# Designing a nanobody against barstar

How can one binder suit a surface where acidic side chains, which favor water or polar partners, lie beside greasy aromatic rings? That is the problem posed by this site on barstar, the inhibitor of the ribonuclease barnase, from Deinococcus humi.

Target sequence: MTARDKHLRFDLDARVMTTEKEFHSEIAGKMSFPSSYGGGMNALFDVLTDLAWFDFDSLEVNIQNSIFLLVDEPPELRRTLQEVLNDVSQYWSQPLELGEAWDHPAIEFKVTYAAYQLDLL

Starting nanobody: QVQLQESGGGLVQPGGSLRLSCAASGSVYGIVRMGWYRQVPGKERELVATISGLDAAEFADSARGRFTISRGNAKNTVYLQMNNLKPEDTAVYYCWSLTVGRGLEETWGQGTQVTVSS

Predicted starting complex, target first:
């Protein structure tokens, strides 16, 4: 029997990600980004298309309470974030078979949004 | 689309050094990795070195220890520093990028000749 499927899941709460700075801080902490991570959408793309510190066959980023995501920012920034995350998913969904160490099979990288979640009392 | 422009090739004596530069322009947003391949006439292109957006570098065995690769401040430029050059390093050197678009796309520069001759 070869290796079993390893699925990683990261839950991010948009109630603490209402600004871009908070988003980068929260995802960097939850997904163990390198200490050199300074934030920004280009750096986010670079990190999420690498992920060499994880071993996984599939990965999900679940954004909870997503109605609050970047709500304190201009709406264009939320669209830019979604485009970056879609590009990351597209990168992983295609097999990379160049015969090199950075190759990967097709991997599901999924971002899910849960618009509202009532906290239990 | 991404366009790549190389510079820095030329003629050098064995043991000498050259620095290759490559600038990416156009739709550079989705570049995942950049680097250098080389081709000797009659052979397939071979990897020399690549670097990711996280400055993770990979080298062919023939280059490790003699060559270094780095990115410029804007991350759209890559440099290959080649030291202790040998006649067997003579080749056309191509800048290369891997980009996310509608799929994963490789882009190649026009190539720059490096000749190591005594």
């Amino acid at each position: 029997m070869t290796a079993r499927d390893k699925h990683l899941r990261f839950d991010l709460d948009a109630r603490v990600m209402t600004t871009e700075k908070e988003f980068h801080s929260e995802i960097a902490g939850k997904m163990s980004f390198p200490s050199s991570y300074g934030g920004g959408m280009n750096a986010l793309f670079d990190v999420l298309t690498d992920l060499a510190w994880f071993d996984f066959d599939s990965l999900e980023v679940n954004i909870q309470n997503s109605i609050f995501l970047l709500v304190d920012e201009p709406p264009e920034l939320r669209r830019t974030l979604q485009e970056v995350l879609n590009d990351v998913s597209q990168y992983w969904s295609q097999p990379l078979e160049l015969g090199e160490a950075w190759d990967h099979p097709a991997i599901e990288f999924k971002v899910t949004y849960a618009a509202y979640q009532l906290d239990l009392l | 689309q991404v366009q790549l422009q190389e510079s820095g090739g030329g003629l050098v004596q064995p043991g000498g050094s050259l620095r290759l530069s490559c600038a990416a322009s156009g739709s550079v947003y989705g570049i995942v990795r950049m680097g250098w391949y080389r081709q000797v006439p009659g052979k397939e292109r071979e990897l020399v070195a690549t670097i990711s957006g996280l400055d993770a570098a990979e080298f062919a065995d023939s280059a490790r220890g003699r060559f270094t690769i780095s990115r410029g401040n804007a991350k759209n430029t890559v440099y290959l520093q080649m030291n202790n050059l040998k006649p067997e390093d003579t080749a056309v050197y191509y800048c290369w990028s891997l980009t996310v678009g509608r799929g994963l796309e490789e882009t190649w520069g026009q190539g720059t000749q490096v000749t190591v001759s005594s």

All structures here are predicted, and the binding outcomes are computed from them, not measured. Mutated positions belong to the binder, and the residues they touch belong to the target. Numbering runs sequentially along each chain, without an antibody scheme.

1. What follows from V to F at position 32, T to W at 50 and R to Q at 102? V32 lies against target F45 and Y91, T50 meets W102, and R102 makes a backbone hydrogen bond to Q90. The predicted effect is strongly negative. No reliable binding geometry emerges, perhaps because the added rings crowd the interface.

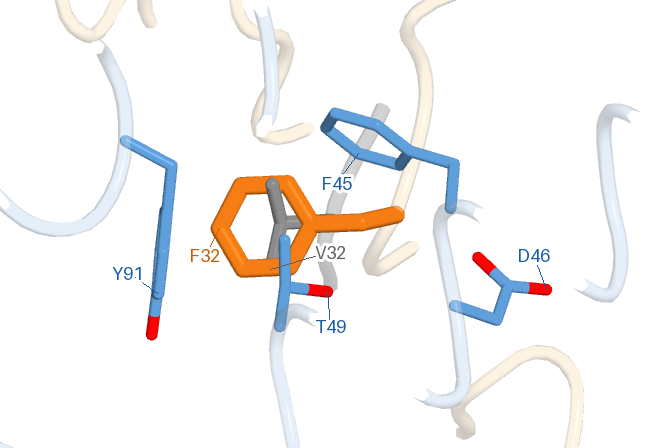
V to F at position 32 near target F45, D46 and Y91, with the old side chain gray, the new one orange and target residues blue. The close-ups each come from a single predicted structure, whose polar contacts are dashed; the discussion ignores those that don't recur across predictions.

2. What about G to R at positions 30 and 103, with E to Q at 106? The originals only graze target F45, Q90 and Q94, and L98, respectively. This mutant is expected to enhance affinity and becomes the running best. R30 in CDR1 rests against F45, V84 and D87 and forms a salt bridge with D87, while Q106 settles onto L98 and binder W96 gains target W102. Charge pairing and closer packing may both contribute.

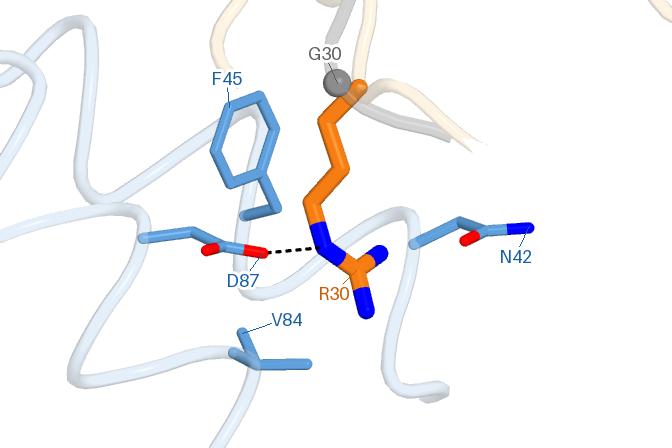
G to R at position 30, with target N42, F45, V84 and D87.

3. How do T to M at position 50, V to Y at 100 and Q to F at 106 fare? T50 touches target W102, V100 touches F45, D87, Q90 and Y91, and Q106 touches L98. The set is predicted to be very damaging. The replacements keep those partners, but binder R102 loses its bond to Q90, V32 leaves F45, and R30 trades packing against D87 for a bond to N42. Extra bulk may displace the neighbors.

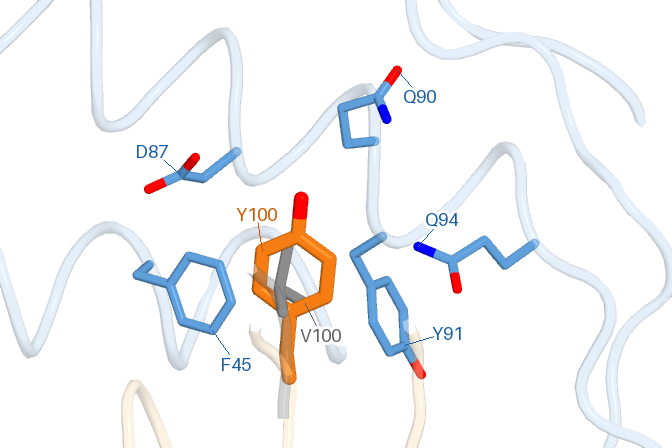
V to Y at position 100, with target F45, D87, Q90 and Y91.

4. What happens in CDR3 with V to L at position 100, G to S at 101 and R to G at 102? V100 sits against target F45, D87, Q90 and Y91, G101 brushes Q90, and R102 has a backbone bond to it. The change is computed to be favorable and is carried forward. L100 keeps all but Q90, S101 has no lasting contact, and G102 makes a backbone bond to Q94. Binder Y29 and R30 gain hydrogen bonds to D87 and N42, suggesting that the loops reseat together.

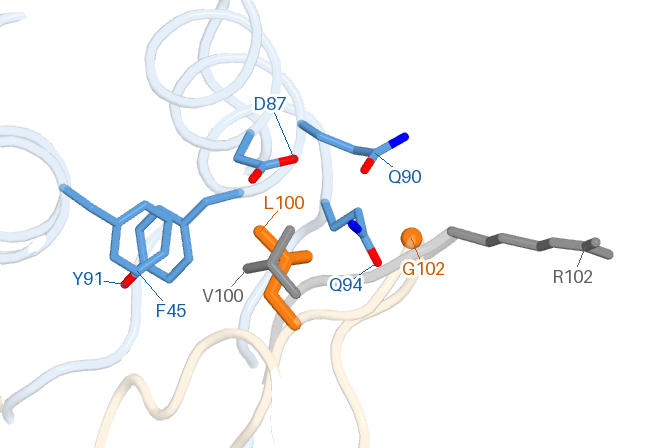
V to L at position 100 and R to G at 102, with target F45, D87, Q90, Y91 and Q94.

5. What comes of V to P at position 32, L to F at 54 and E to L at 58? V32 contacts target F45 and Y91, L54 contacts D46, V47 and D50, and E58 contacts W102. By the model, this mutant is less likely to bind. P32 and L58 retain their partners, while F54 leaves D50 and reaches target P34 and Y37. The ring may fit poorly, or the lost charge at 58 may matter.

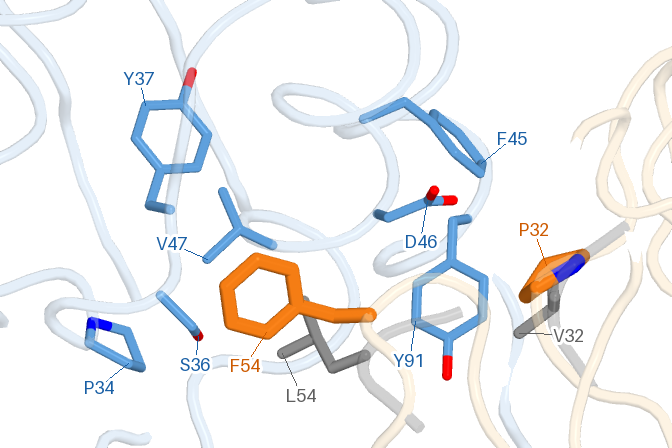
L to F at position 54 and V to P at 32, with target P34, Y37, F45, D46, V47 and Y91.

6. What does V to P at position 32 do alone, where valine meets target F45 and Y91? It is predicted to be tolerated, with no clear gain, so valine stays. Proline touches both rings too, which suggests that the previous loss involves position 54, 58 or both.

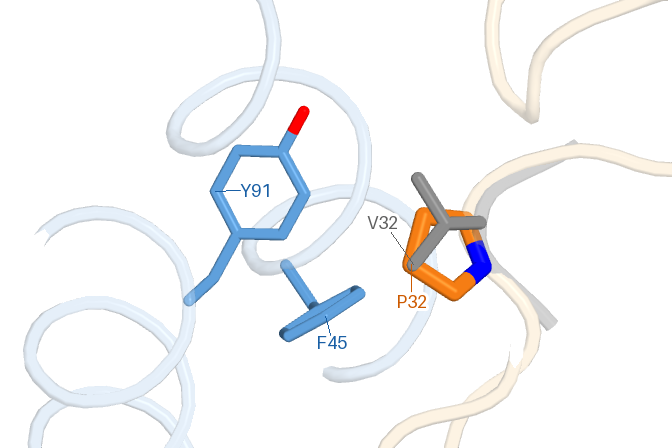
V to P at position 32, with target F45 and Y91.

7. What of Y to F at position 29, R to S at 30 and L to I at 104? Y29 hydrogen-bonds to target D87, R30 engages N42, F45 and D87, and L104 meets Y91 and Q94. These mutations are expected to reduce affinity. F29 shifts to N42, S30 has no stable partner, and I104 preserves leucine's contacts. Removing both polar partners of D87 is a plausible cause.

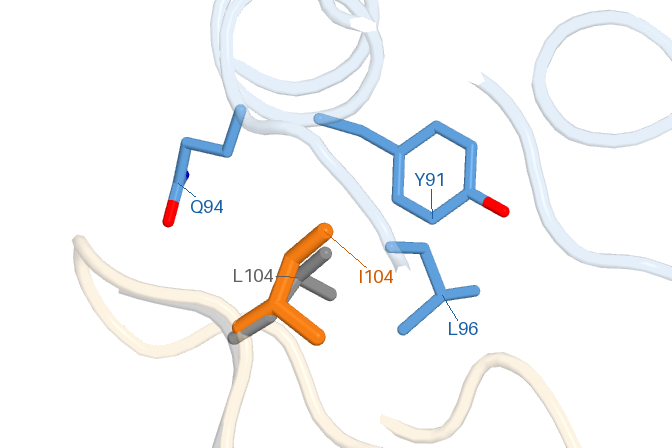
L to I at position 104, with target Y91, Q94 and L96.

8. How does the binder respond to R to Q at position 33, G to V at 53 and G to I at 102? R33 lies on target W102, G53 skims D46, and G102 has its backbone bond to Q94. The result is computed to be highly unfavorable. The complex is too uncertain to read contacts from, though the glycines may allow turns that branched residues resist.

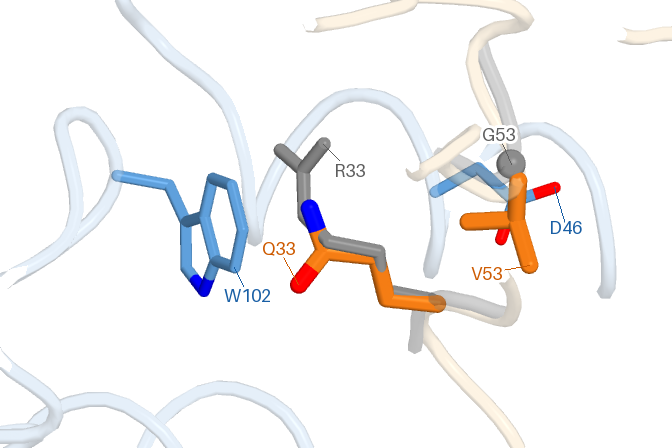
R to Q at position 33 and G to V at 53, overlaid on the earlier pose, with target D46 and W102.

9. What results from R to K at position 30, V to S at 32 and R to A at 103? R30 engages target N42, F45 and D87, V32 covers F45 and Y91, and R103 just reaches Q94. Affinity is expected to fall sharply. K30 keeps only F45, S32 merely grazes Y91, and A103 stays peripheral. Serine probably covers the aromatic pair less well than valine or proline, and the lost polar bonds may add to the cost.

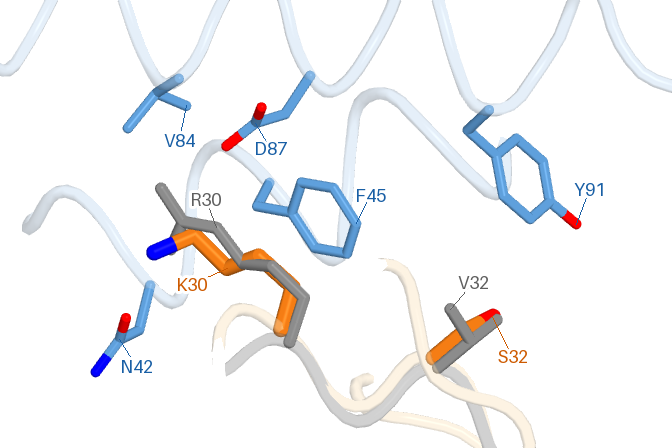
R to K at position 30 and V to S at 32, with target N42, F45, D87 and Y91.

10. What about S to N at position 52, a CDR2 residue with no consistent target contact? The predicted effect is positive, and this mutant becomes the running best. N52 hydrogen-bonds to target D50, probably because its amide reaches a carboxylate that the shorter serine cannot.

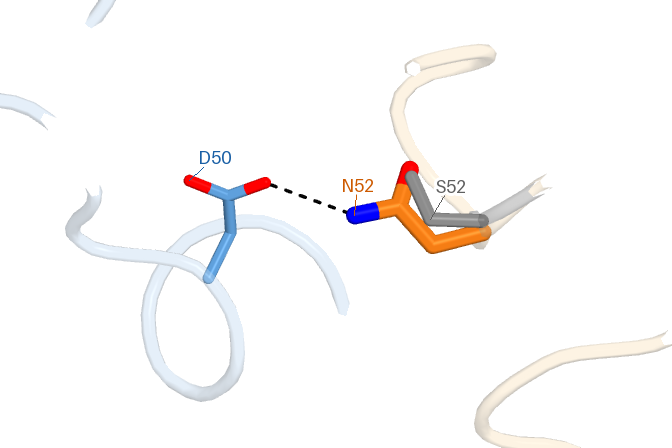
S to N at position 52, with target D50.

11. How do G to N at position 53, L to Q at 54 and L to A at 104 fare? G53 brushes target D46, L54 lies across D46, V47 and D50, and L104 meets Y91 and Q94. The model finds this mutant far less likely to bind. It yields no trustworthy placement, possibly because two patches lose nonpolar packing at once.

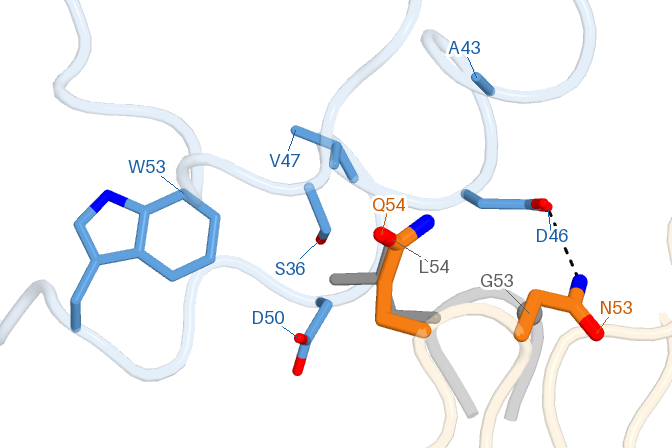
L to Q at position 54 and G to N at 53, with target D46, V47, D50 and W53.

12. What follows from N to M at position 52, where asparagine bonds to target D50? The mutation is computed to be unfavorable. Methionine touches D50 but cannot donate a side-chain hydrogen bond, and binder L54 slips from D46 and D50 toward target Y37 and A43. This position seems to need a donor as well as reach.

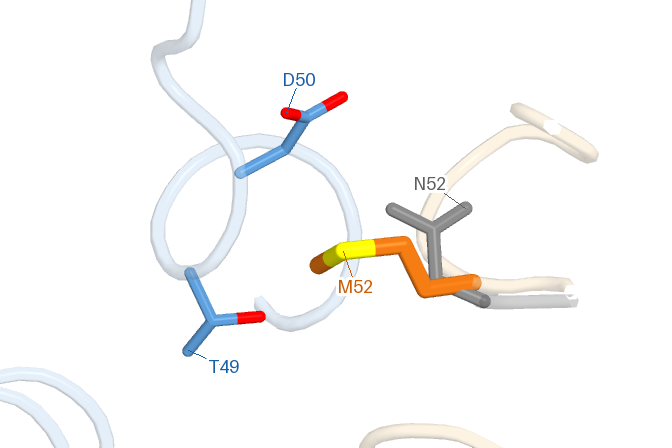
N to M at position 52, with target T49 and D50.

13. What happens with G to E at position 102, R to Y at 103 and Q to L at 106? G102 bonds to target Q94, R103 skims it, and Q106 rests on L98. The predicted effect is negative. The backbone bond at 102 moves to Q90, Y103 stays marginal, L106 scarcely reaches L98, and binder R30 loses its bond to N42. A shifted CDR3 may be responsible.

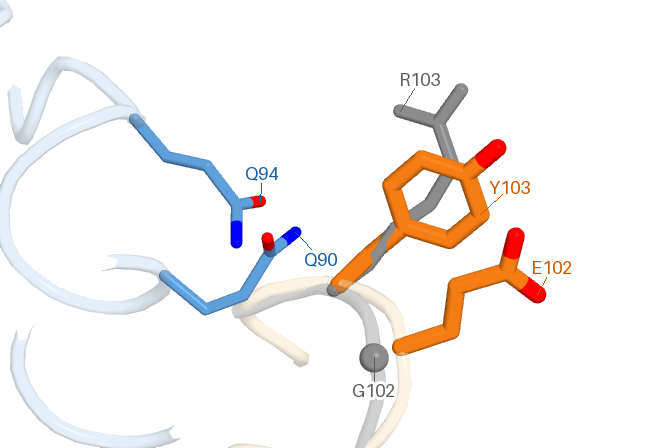
G to E at position 102 and R to Y at 103, with target Q90 and Q94.

14. What comes of Y to T at position 29, R to S at 33 and L to Y at 104? Y29 bonds to target D87, R33 meets W102, and L104 contacts Y91 and Q94. Together they are predicted to be severely damaging. No dependable arrangement is found, so lost reach at 29 and 33 and crowding at 104 remain guesses.

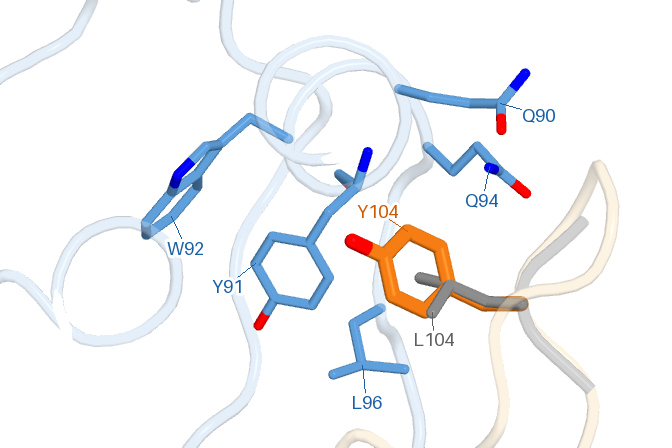
L to Y at position 104, overlaid on the earlier pose, with target Y91, Q94 and L96.

15. What does A to N at position 56 do, where alanine lightly touches target D50? Predicted affinity is essentially unchanged, and alanine stays. N56 hydrogen-bonds to D50, but binder W96 loses target L98 amid other packing shifts. With N52 already present, a second donor may add little.

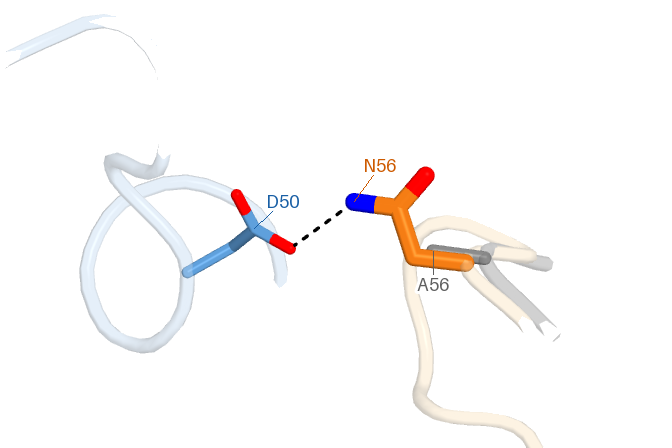
A to N at position 56, with target D50.

16. What of R to G at position 30, with L to I at 54 and 104? R30 engages target N42, F45 and D87, L54 meets D46, V47 and D50, and L104 meets Y91 and Q94. The computed effect is about neutral, and the running best stands. Both isoleucines preserve their contacts, while G30 only brushes F45. The contacts do not explain why losing the salt bridge brings no net cost.

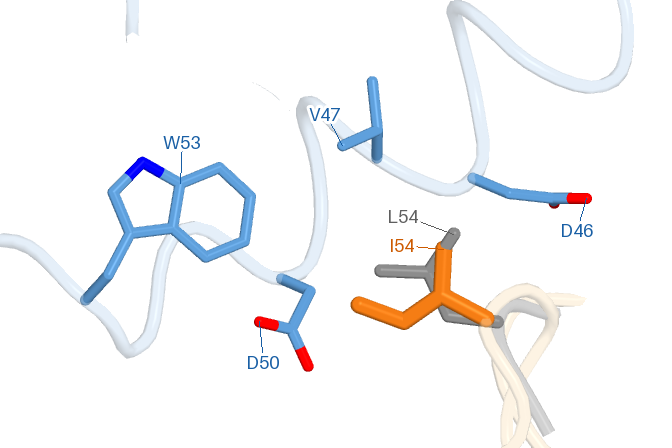
L to I at position 54, with target D46, V47, D50 and W53.

The overall best combines mutants 2, 4 and 10, and is predicted to bind far better than the start, with a confidently modelled interface.

Final nanobody: QVQLQESGGGLVQPGGSLRLSCAASGSVYRIVRMGWYRQVPGKERELVATINGLDAAEFADSARGRFTISRGNAKNTVYLQMNNLKPEDTAVYYCWSLTLSGRLEQTWGQGTQVTVSS

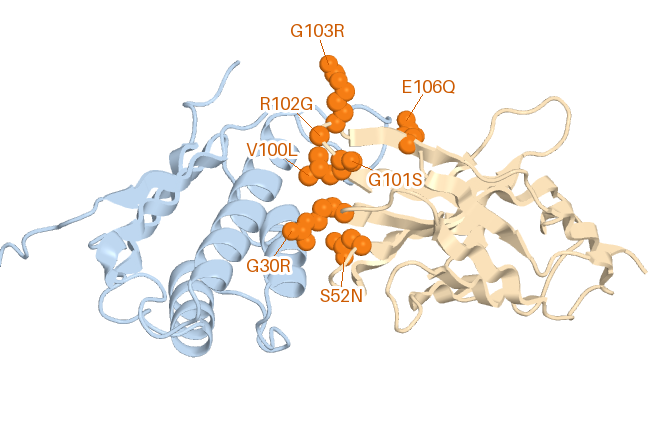
The whole final complex, with the target pale blue, the binder pale orange and side chains that differ from the start as orange spheres.

The predictions favor moderately sized nonpolar side chains at the center of the site: valine or proline at binder position 32 and leucine at 100 against target F45 and Y91, with leucine or isoleucine at 54 and 104. The target loop from L96 to W102 is held by binder R33, Y37, L47, T50, E58, W96, L98 and Q106.

At the acidic residues, they favor hydrogen-bond donors. Binder N52 facing target D50 is the one gain isolated by a single mutation. Binder Y29 and R30 serve target D87, although the arginine appears dispensable in at least one combination.

They disfavor methionine at binder position 52, and combinations that put aromatic rings at 32, 50, 54, 100 or 104, make 32 or 54 polar, shorten R33, or replace the glycines at 53 and 102. Those mutations come in groups, so their individual costs remain uncertain.